Nanobody edits against a Vibrio leucine-rich repeat protein

The target is a leucine-rich repeat protein from Vibrio, possibly one domain of it: MTTHTLEVNDVKFDKETGTIVSYEADYRDIEIPSHFDNVEVRIIGRNAFCHNWITNIILPNTLQRLDYGALSMNFITHIVVPESVEFIGEYALYMEDAEIKVDILNENADVDYCAIHSPEYLDELEEEDEL

The starting nanobody (VHH), numbered sequentially like the target: QVQLQESGGGLVQAGGSLRLSCAAAGRTSSIASVGWFRQAPGKEREFVGTMKLSSGSTYYADSVKGRFIISRDNAKNTVYLQMNSLKPEDTAVYYCAAQAWRRAIDLYRLYWGQGTQVTVSS

All structures and binding effects here are model predictions, not experimental findings.

1. After the binder edits Ser33 to Asp in CDR1 and Arg102 to Gln in CDR3, the nanobody is predicted to hold on far more loosely than the starting design. Ser33 originally hydrogen-bonds to target Trp53, and Arg102 forms a salt bridge with target Glu126. The variant cannot be placed reliably, but making the binder more negative probably suits this acidic site poorly. The starting design remains the current lead.

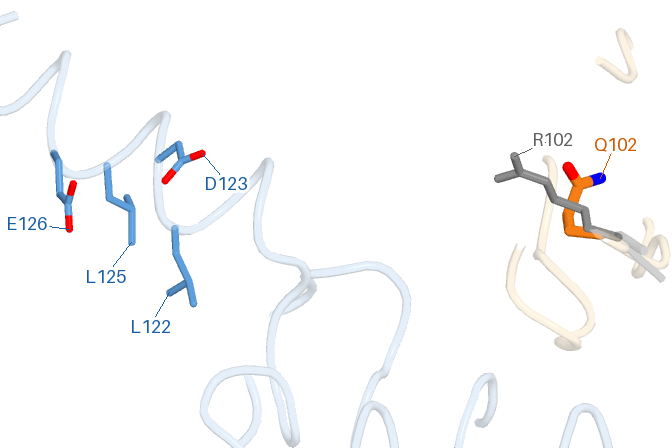
Arg102 to Gln near target Leu122, Leu125 and Glu126, with the old side chain gray, the new one orange and target residues blue. Throughout, dashed lines are the polar contacts of just the one model drawn; the description keeps to bonds found in a majority of the models.

2. With Arg27 to Ser in CDR1 and Leu110 to Met in CDR3, the modelled interaction is greatly weakened. In the current lead, Arg27 lies against target Asp129 and Glu130, while Leu110 rests on target Trp53 and Phe75. No dependable structure emerges, so either the lost charge or a poorer fit against those rings could be responsible.

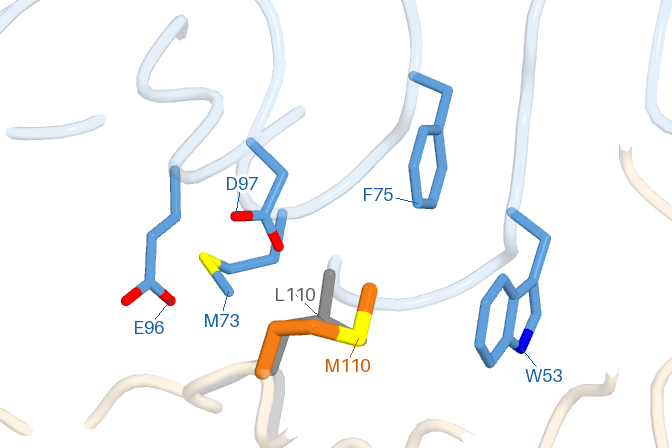
Leu110 to Met beside target Trp53, Phe75 and Asp97.

3. For Arg103 to Gly and Arg109 to Met, both in CDR3, the predicted consequence is a large loss in complex formation. Arg103 only grazes the target, whereas Arg109 makes salt bridges with target Glu96, Asp123 and Glu126. The new arrangement is uncertain. Neutral methionine cannot replace those bridges, making it the likelier cause, though glycine may also loosen the loop.

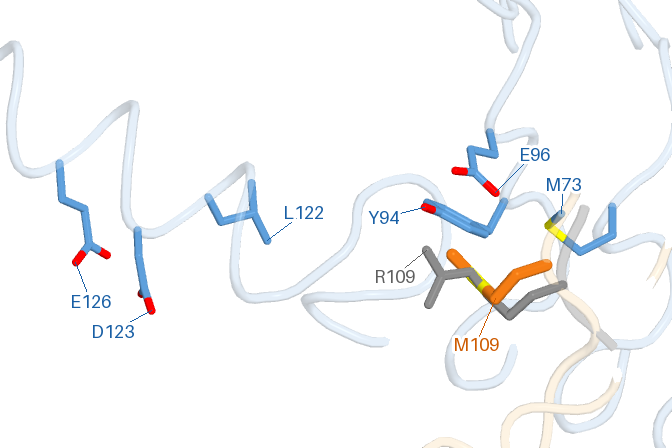
Arg109 to Met among target Met73, Glu96, Asp123 and Glu126.

4. The design combining Lys52 to Arg and Ser57 to Arg in CDR2 with Arg103 to Pro is predicted to enhance affinity. Arg52 keeps lysine's bonds to target Ala25 and Asp26 and adds a hydrogen bond to target Asn52. Arg57 replaces serine's hydrogen bond to target Asp26 with a salt bridge and reaches the backbone of target Glu24. Pro103 settles against target Asp129. Arginine's reach and multiple hydrogen-bond donors plausibly suit the acidic loop, although no edit is isolated. All three carry forward into the current lead.

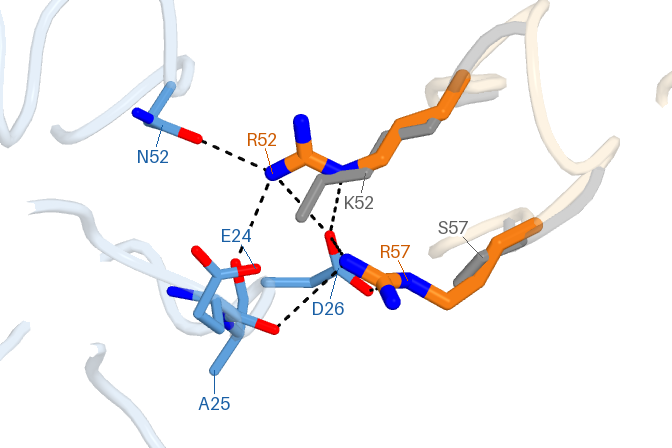
Lys52 to Arg and Ser57 to Arg by target Glu24, Ala25, Asp26 and Asn52.

5. After Ser33 to Gln and the CDR3 edits Ile105 to Asp and Leu110 to Phe, the binder's predicted grip is far looser than the current lead's. Ile105 normally meets target Leu122 and Leu125, unfavorable neighbors for a carboxylate. The other edits enlarge side chains touching target Trp53 and may crowd it, but there is no trustworthy pose to check.

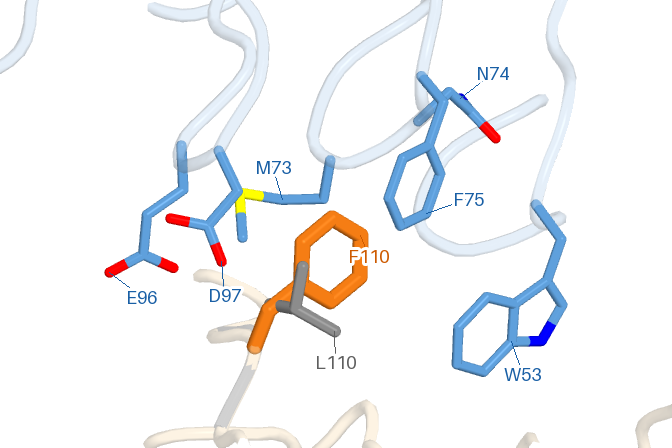
Leu110 to Phe near target Trp53 and Phe75, with the variant laid onto the earlier pose.

6. In the design with Ala32 to Ser in CDR1 and Ala104 to Thr in CDR3, the computed interaction is much weaker. Position 32 only brushes target His51 either way. Thr104 loses alanine's backbone hydrogen bond to target Asp129, and binder Arg27 also lets go of that residue. Threonine's branched side chain may disturb the local loop shape.

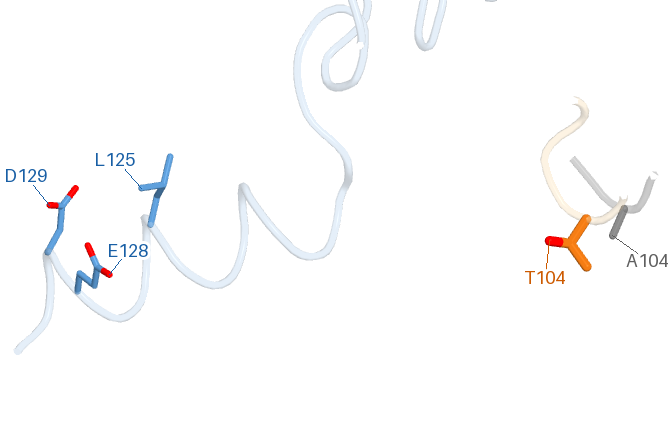
Ala104 to Thr beside target Leu125, Glu128 and Asp129.

7. Gln99 to Arg, alone in CDR3, brings a large predicted loss in complex formation. Glutamine fits against target His51 and Trp53 and hydrogen-bonds to the backbone of target Met73. Arginine's placement is unresolved, but a long, charged side chain seems ill suited to this partly aromatic pocket.

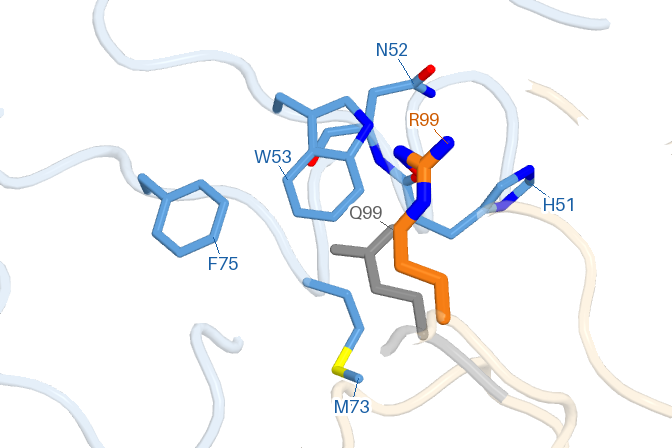
Gln99 to Arg among target His51, Trp53 and Met73.

8. The combination of Arg57 to Ser, Gln99 to Lys and Arg102 to Ile is predicted to lower affinity sharply. The binder shifts, and Lys99 pairs with target Asp26 instead of bonding to target Met73. Ser57 and Ile102 make no lasting contact, giving up the arginines' salt bridges to target Asp26, Glu126 and Asp129. The new contacts apparently cannot compensate.

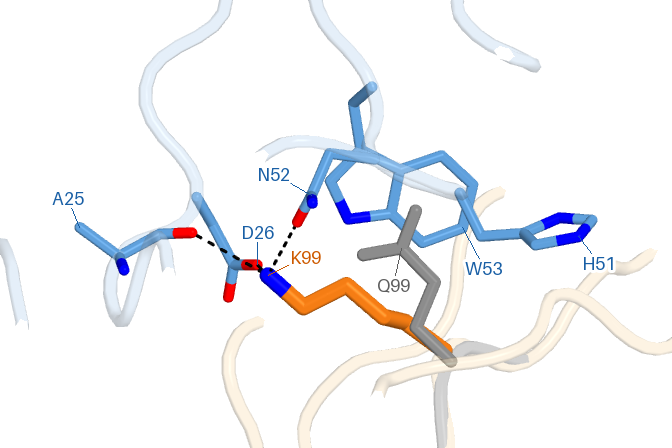
Gln99 to Lys near target Asp26, Asn52 and Trp53, with the old binder laid onto the new pose.

9. After Thr50 to Met in CDR2 and Ala97 to Ile in CDR3, the binder is expected to hold on more loosely than the current lead. Both positions touch target Trp53 before and after. Some contacts appear elsewhere, but Arg52 and Arg57 lose their hydrogen bonds to the backbone of target Ala25 and Glu24. The added bulk may nudge CDR2 out of place.

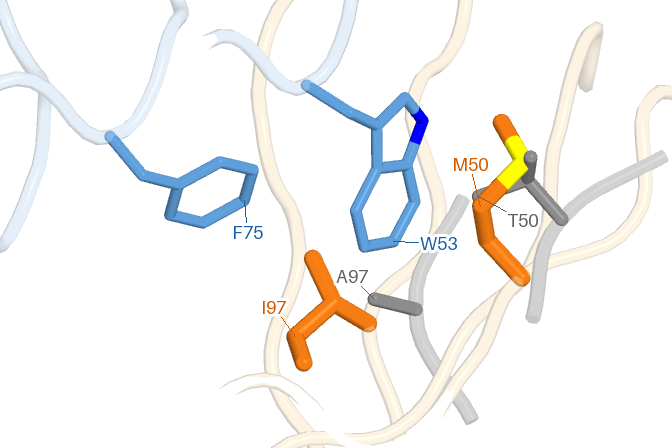
Ala97 to Ile and Thr50 to Met beside target Trp53 and Phe75.

10. With Ser33 to His, Arg57 to Ile and the CDR3 edit Tyr108 to Phe, the predicted interaction is greatly weakened. Isoleucine cannot keep the salt bridge to target Asp26, and histidine may crowd target Trp53. Tyr108, which lies against target Cys50 and His51, loses only its hydroxyl. That looks milder, but no reliable structure helps separate the effects.

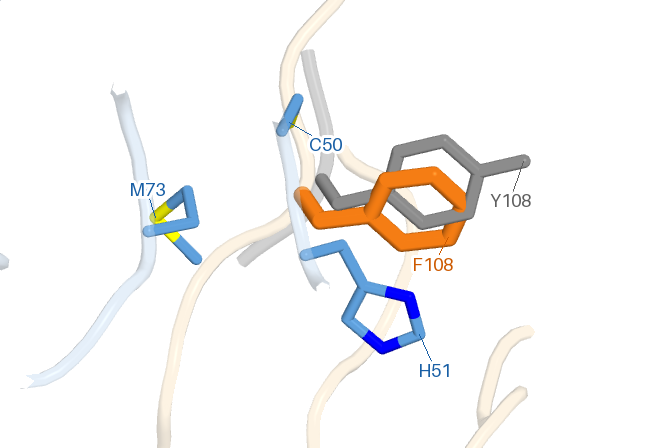
Tyr108 to Phe near target Cys50, His51 and Met73.

11. For Arg57 to Tyr, Gln99 to Trp and Ala104 to Lys, the modelled consequence is a loss in complex formation. Trp99 extends its packing to target Met73 and Phe75, and its hydrogen bond moves to the backbone of target Asn52. However, Tyr57 touches target Asp26 without a salt bridge, and Lys104 loses the backbone bond to target Asp129. A ring seems to fit at 99, with any benefit possibly hidden by the other edits.

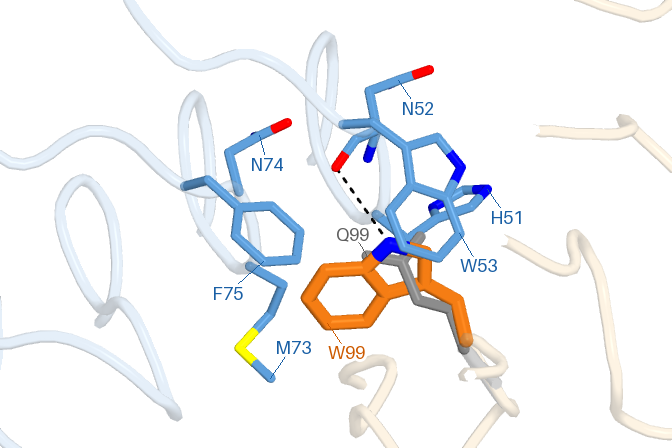
Gln99 to Trp among target His51, Asn52, Trp53, Met73 and Phe75.

12. The design with Val34 to Ile in CDR1, Arg52 to Glu and Arg109 to Trp has much lower predicted affinity. Val34 hardly reaches target Trp53, so the charge changes are the stronger suspects, although the pose is uncertain. Glu52 would probably repel target Asp26, and Trp109 cannot form salt bridges with target Glu96, Asp123 or Glu126.

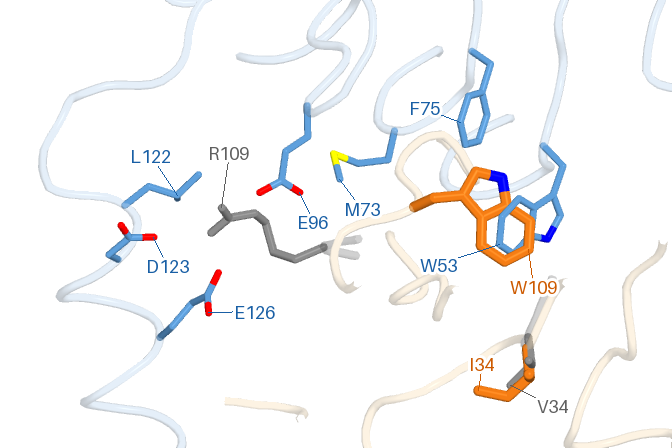
Arg109 to Trp and Val34 to Ile, laid onto the earlier pose, with target Trp53, Glu96, Asp123 and Glu126.

13. After Tyr59 to Asn in CDR2 and Leu110 to Ile, the binder is predicted to hold on about as tightly as the current lead. Asn59 leaves target Arg28 but gains a hydrogen bond to the backbone of target Asp26. Of leucine's contacts, Ile110 keeps only target Phe75. Gains and losses may cancel, and neither edit is kept.

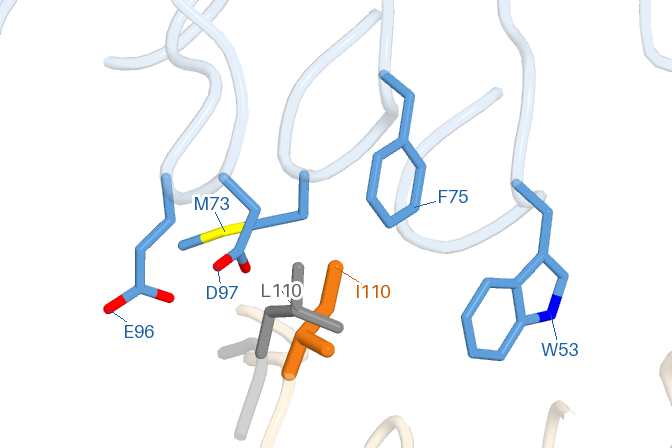
Leu110 to Ile near target Trp53, Phe75 and Asp97.

14. In the design with Tyr59 to His and Gln99 to His, the modelled interaction is strengthened. His59 retains tyrosine's packing against target Asp26 and Arg28 and adds a hydrogen bond to that aspartate's backbone. His99 reproduces glutamine's contacts with target His51, Trp53 and Met73. Either the new bond or a better-fitting ring at 99 could explain the gain, and both edits join the current lead.

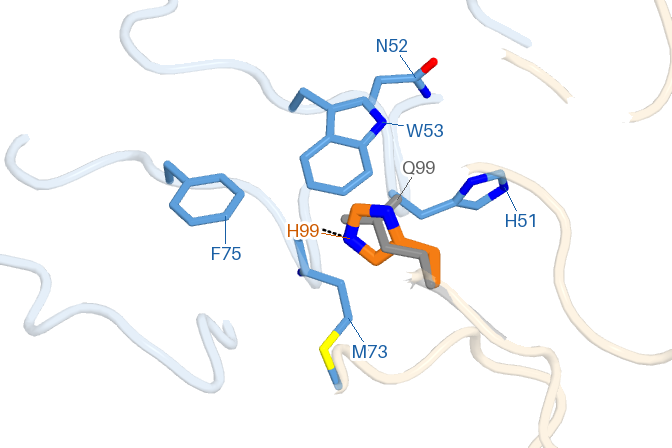
Gln99 to His among target His51, Trp53 and Met73.

15. His99 to Tyr, on its own, gives a predicted gain in complex formation. Tyrosine keeps histidine's contacts, adds packing against target Met73 and hydrogen-bonds to the backbone of target Trp53. Its longer, hydroxyl-tipped side chain probably fills the pocket better while satisfying backbone groups. A few contacts elsewhere lapse, including His59 against target Arg28. Tyr99 enters the current lead.

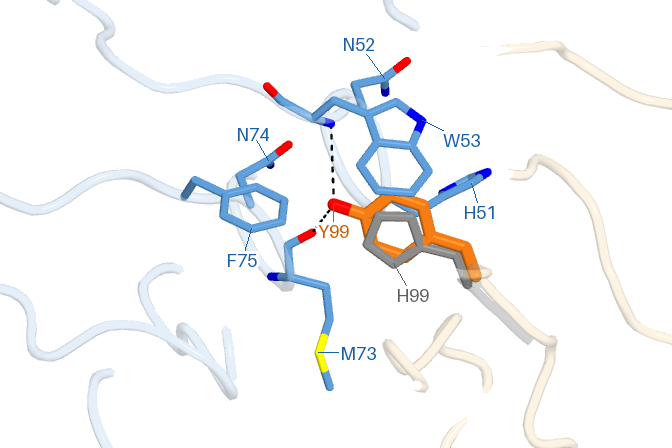
His99 to Tyr among target His51, Trp53, Met73 and Phe75.

16. The CDR3 combination Ala98 to Trp, Pro103 to Lys and Tyr108 to Leu is predicted to lower affinity greatly. Ala98 only skims target Trp53, and tryptophan finds no stable partner. Lys103 loses proline's contact with target Asp129, while Leu108 still touches target His51. Binder Asp106 also loses its backbone bond to target Asn47, suggesting an altered loop shape.

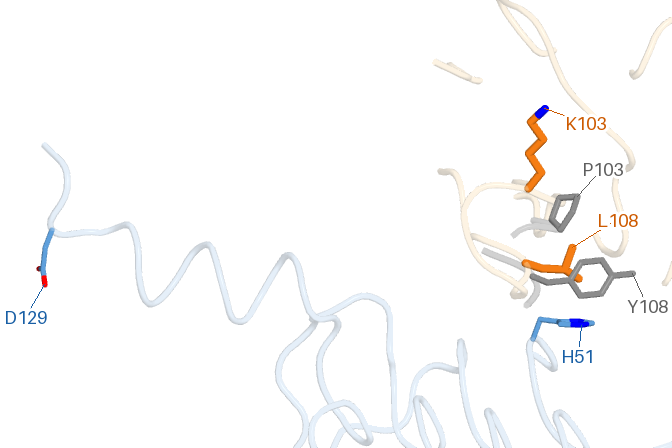
Tyr108 to Leu and Pro103 to Lys with target His51 and Asp129.

17. After Arg57 to Ser, Tyr99 to Asn and Pro103 to Glu, the predicted hold is far looser than the current lead's. The complex cannot be modelled with confidence. Plausibly, serine forfeits the salt bridge to target Asp26, asparagine underfills the pocket beside target Trp53, and glutamate repels target Asp129.

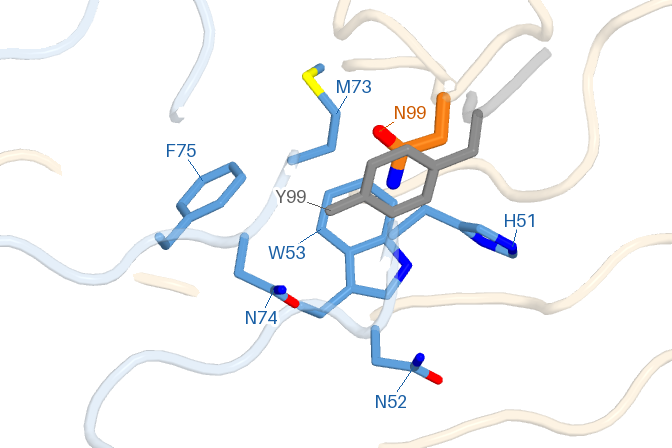
Tyr99 to Asn near target His51, Trp53 and Met73.

The best overall is design 15, which differs from the start by Lys52 to Arg, Ser57 to Arg, Tyr59 to His, Gln99 to Tyr and Arg103 to Pro. It is predicted to bind far better than the start, with a confidently modelled interface.

Its sequence: QVQLQESGGGLVQAGGSLRLSCAAAGRTSSIASVGWFRQAPGKEREFVGTMRLSSGRTHYADSVKGRFIISRDNAKNTVYLQMNSLKPEDTAVYYCAAYAWRPAIDLYRLYWGQGTQVTVSS

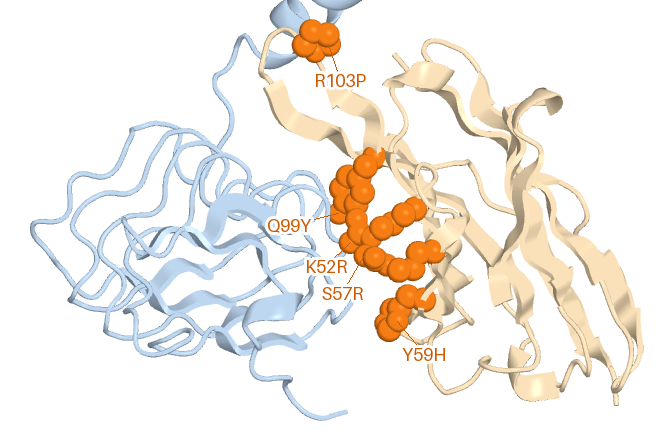
The whole final complex, with the target pale blue, the binder pale orange and side chains that differ from the start as orange spheres.

The predictions favor a binder that meets the target's acidic patches with well-placed arginines. Arg52 and Arg57 engage target Asp26, Arg102 pairs with target Glu126 and Asp129, and Arg109 bridges target Glu96 and Glu126. Polar His59 bonds to the backbone of target Asp26, while Asp106 supplies the opposite charge for target Arg46.

Around target His51, Trp53 and Met73, they favor a neutral, hydrogen-bonding ring at binder position 99, where tyrosine is the only improvement traced to a single edit. Target Trp53 appears best served by small residues at binder positions 33, 50 and 97, with hydrophobic Phe37, Leu110 and Trp112 covering nearby target Phe75. Pro103, Ala104 and Ile105 fit along the helical stretch containing target Leu122 and Asp129.

The predictions disfavor removing the salt-bridging arginines, adding acidic residues near target carboxylates, putting arginine or lysine at 99, and enlarging the small residues at 33, 50, 97 or 104. Apart from arginine at 99, these cautions come from combined edits, so each position's share remains an inference.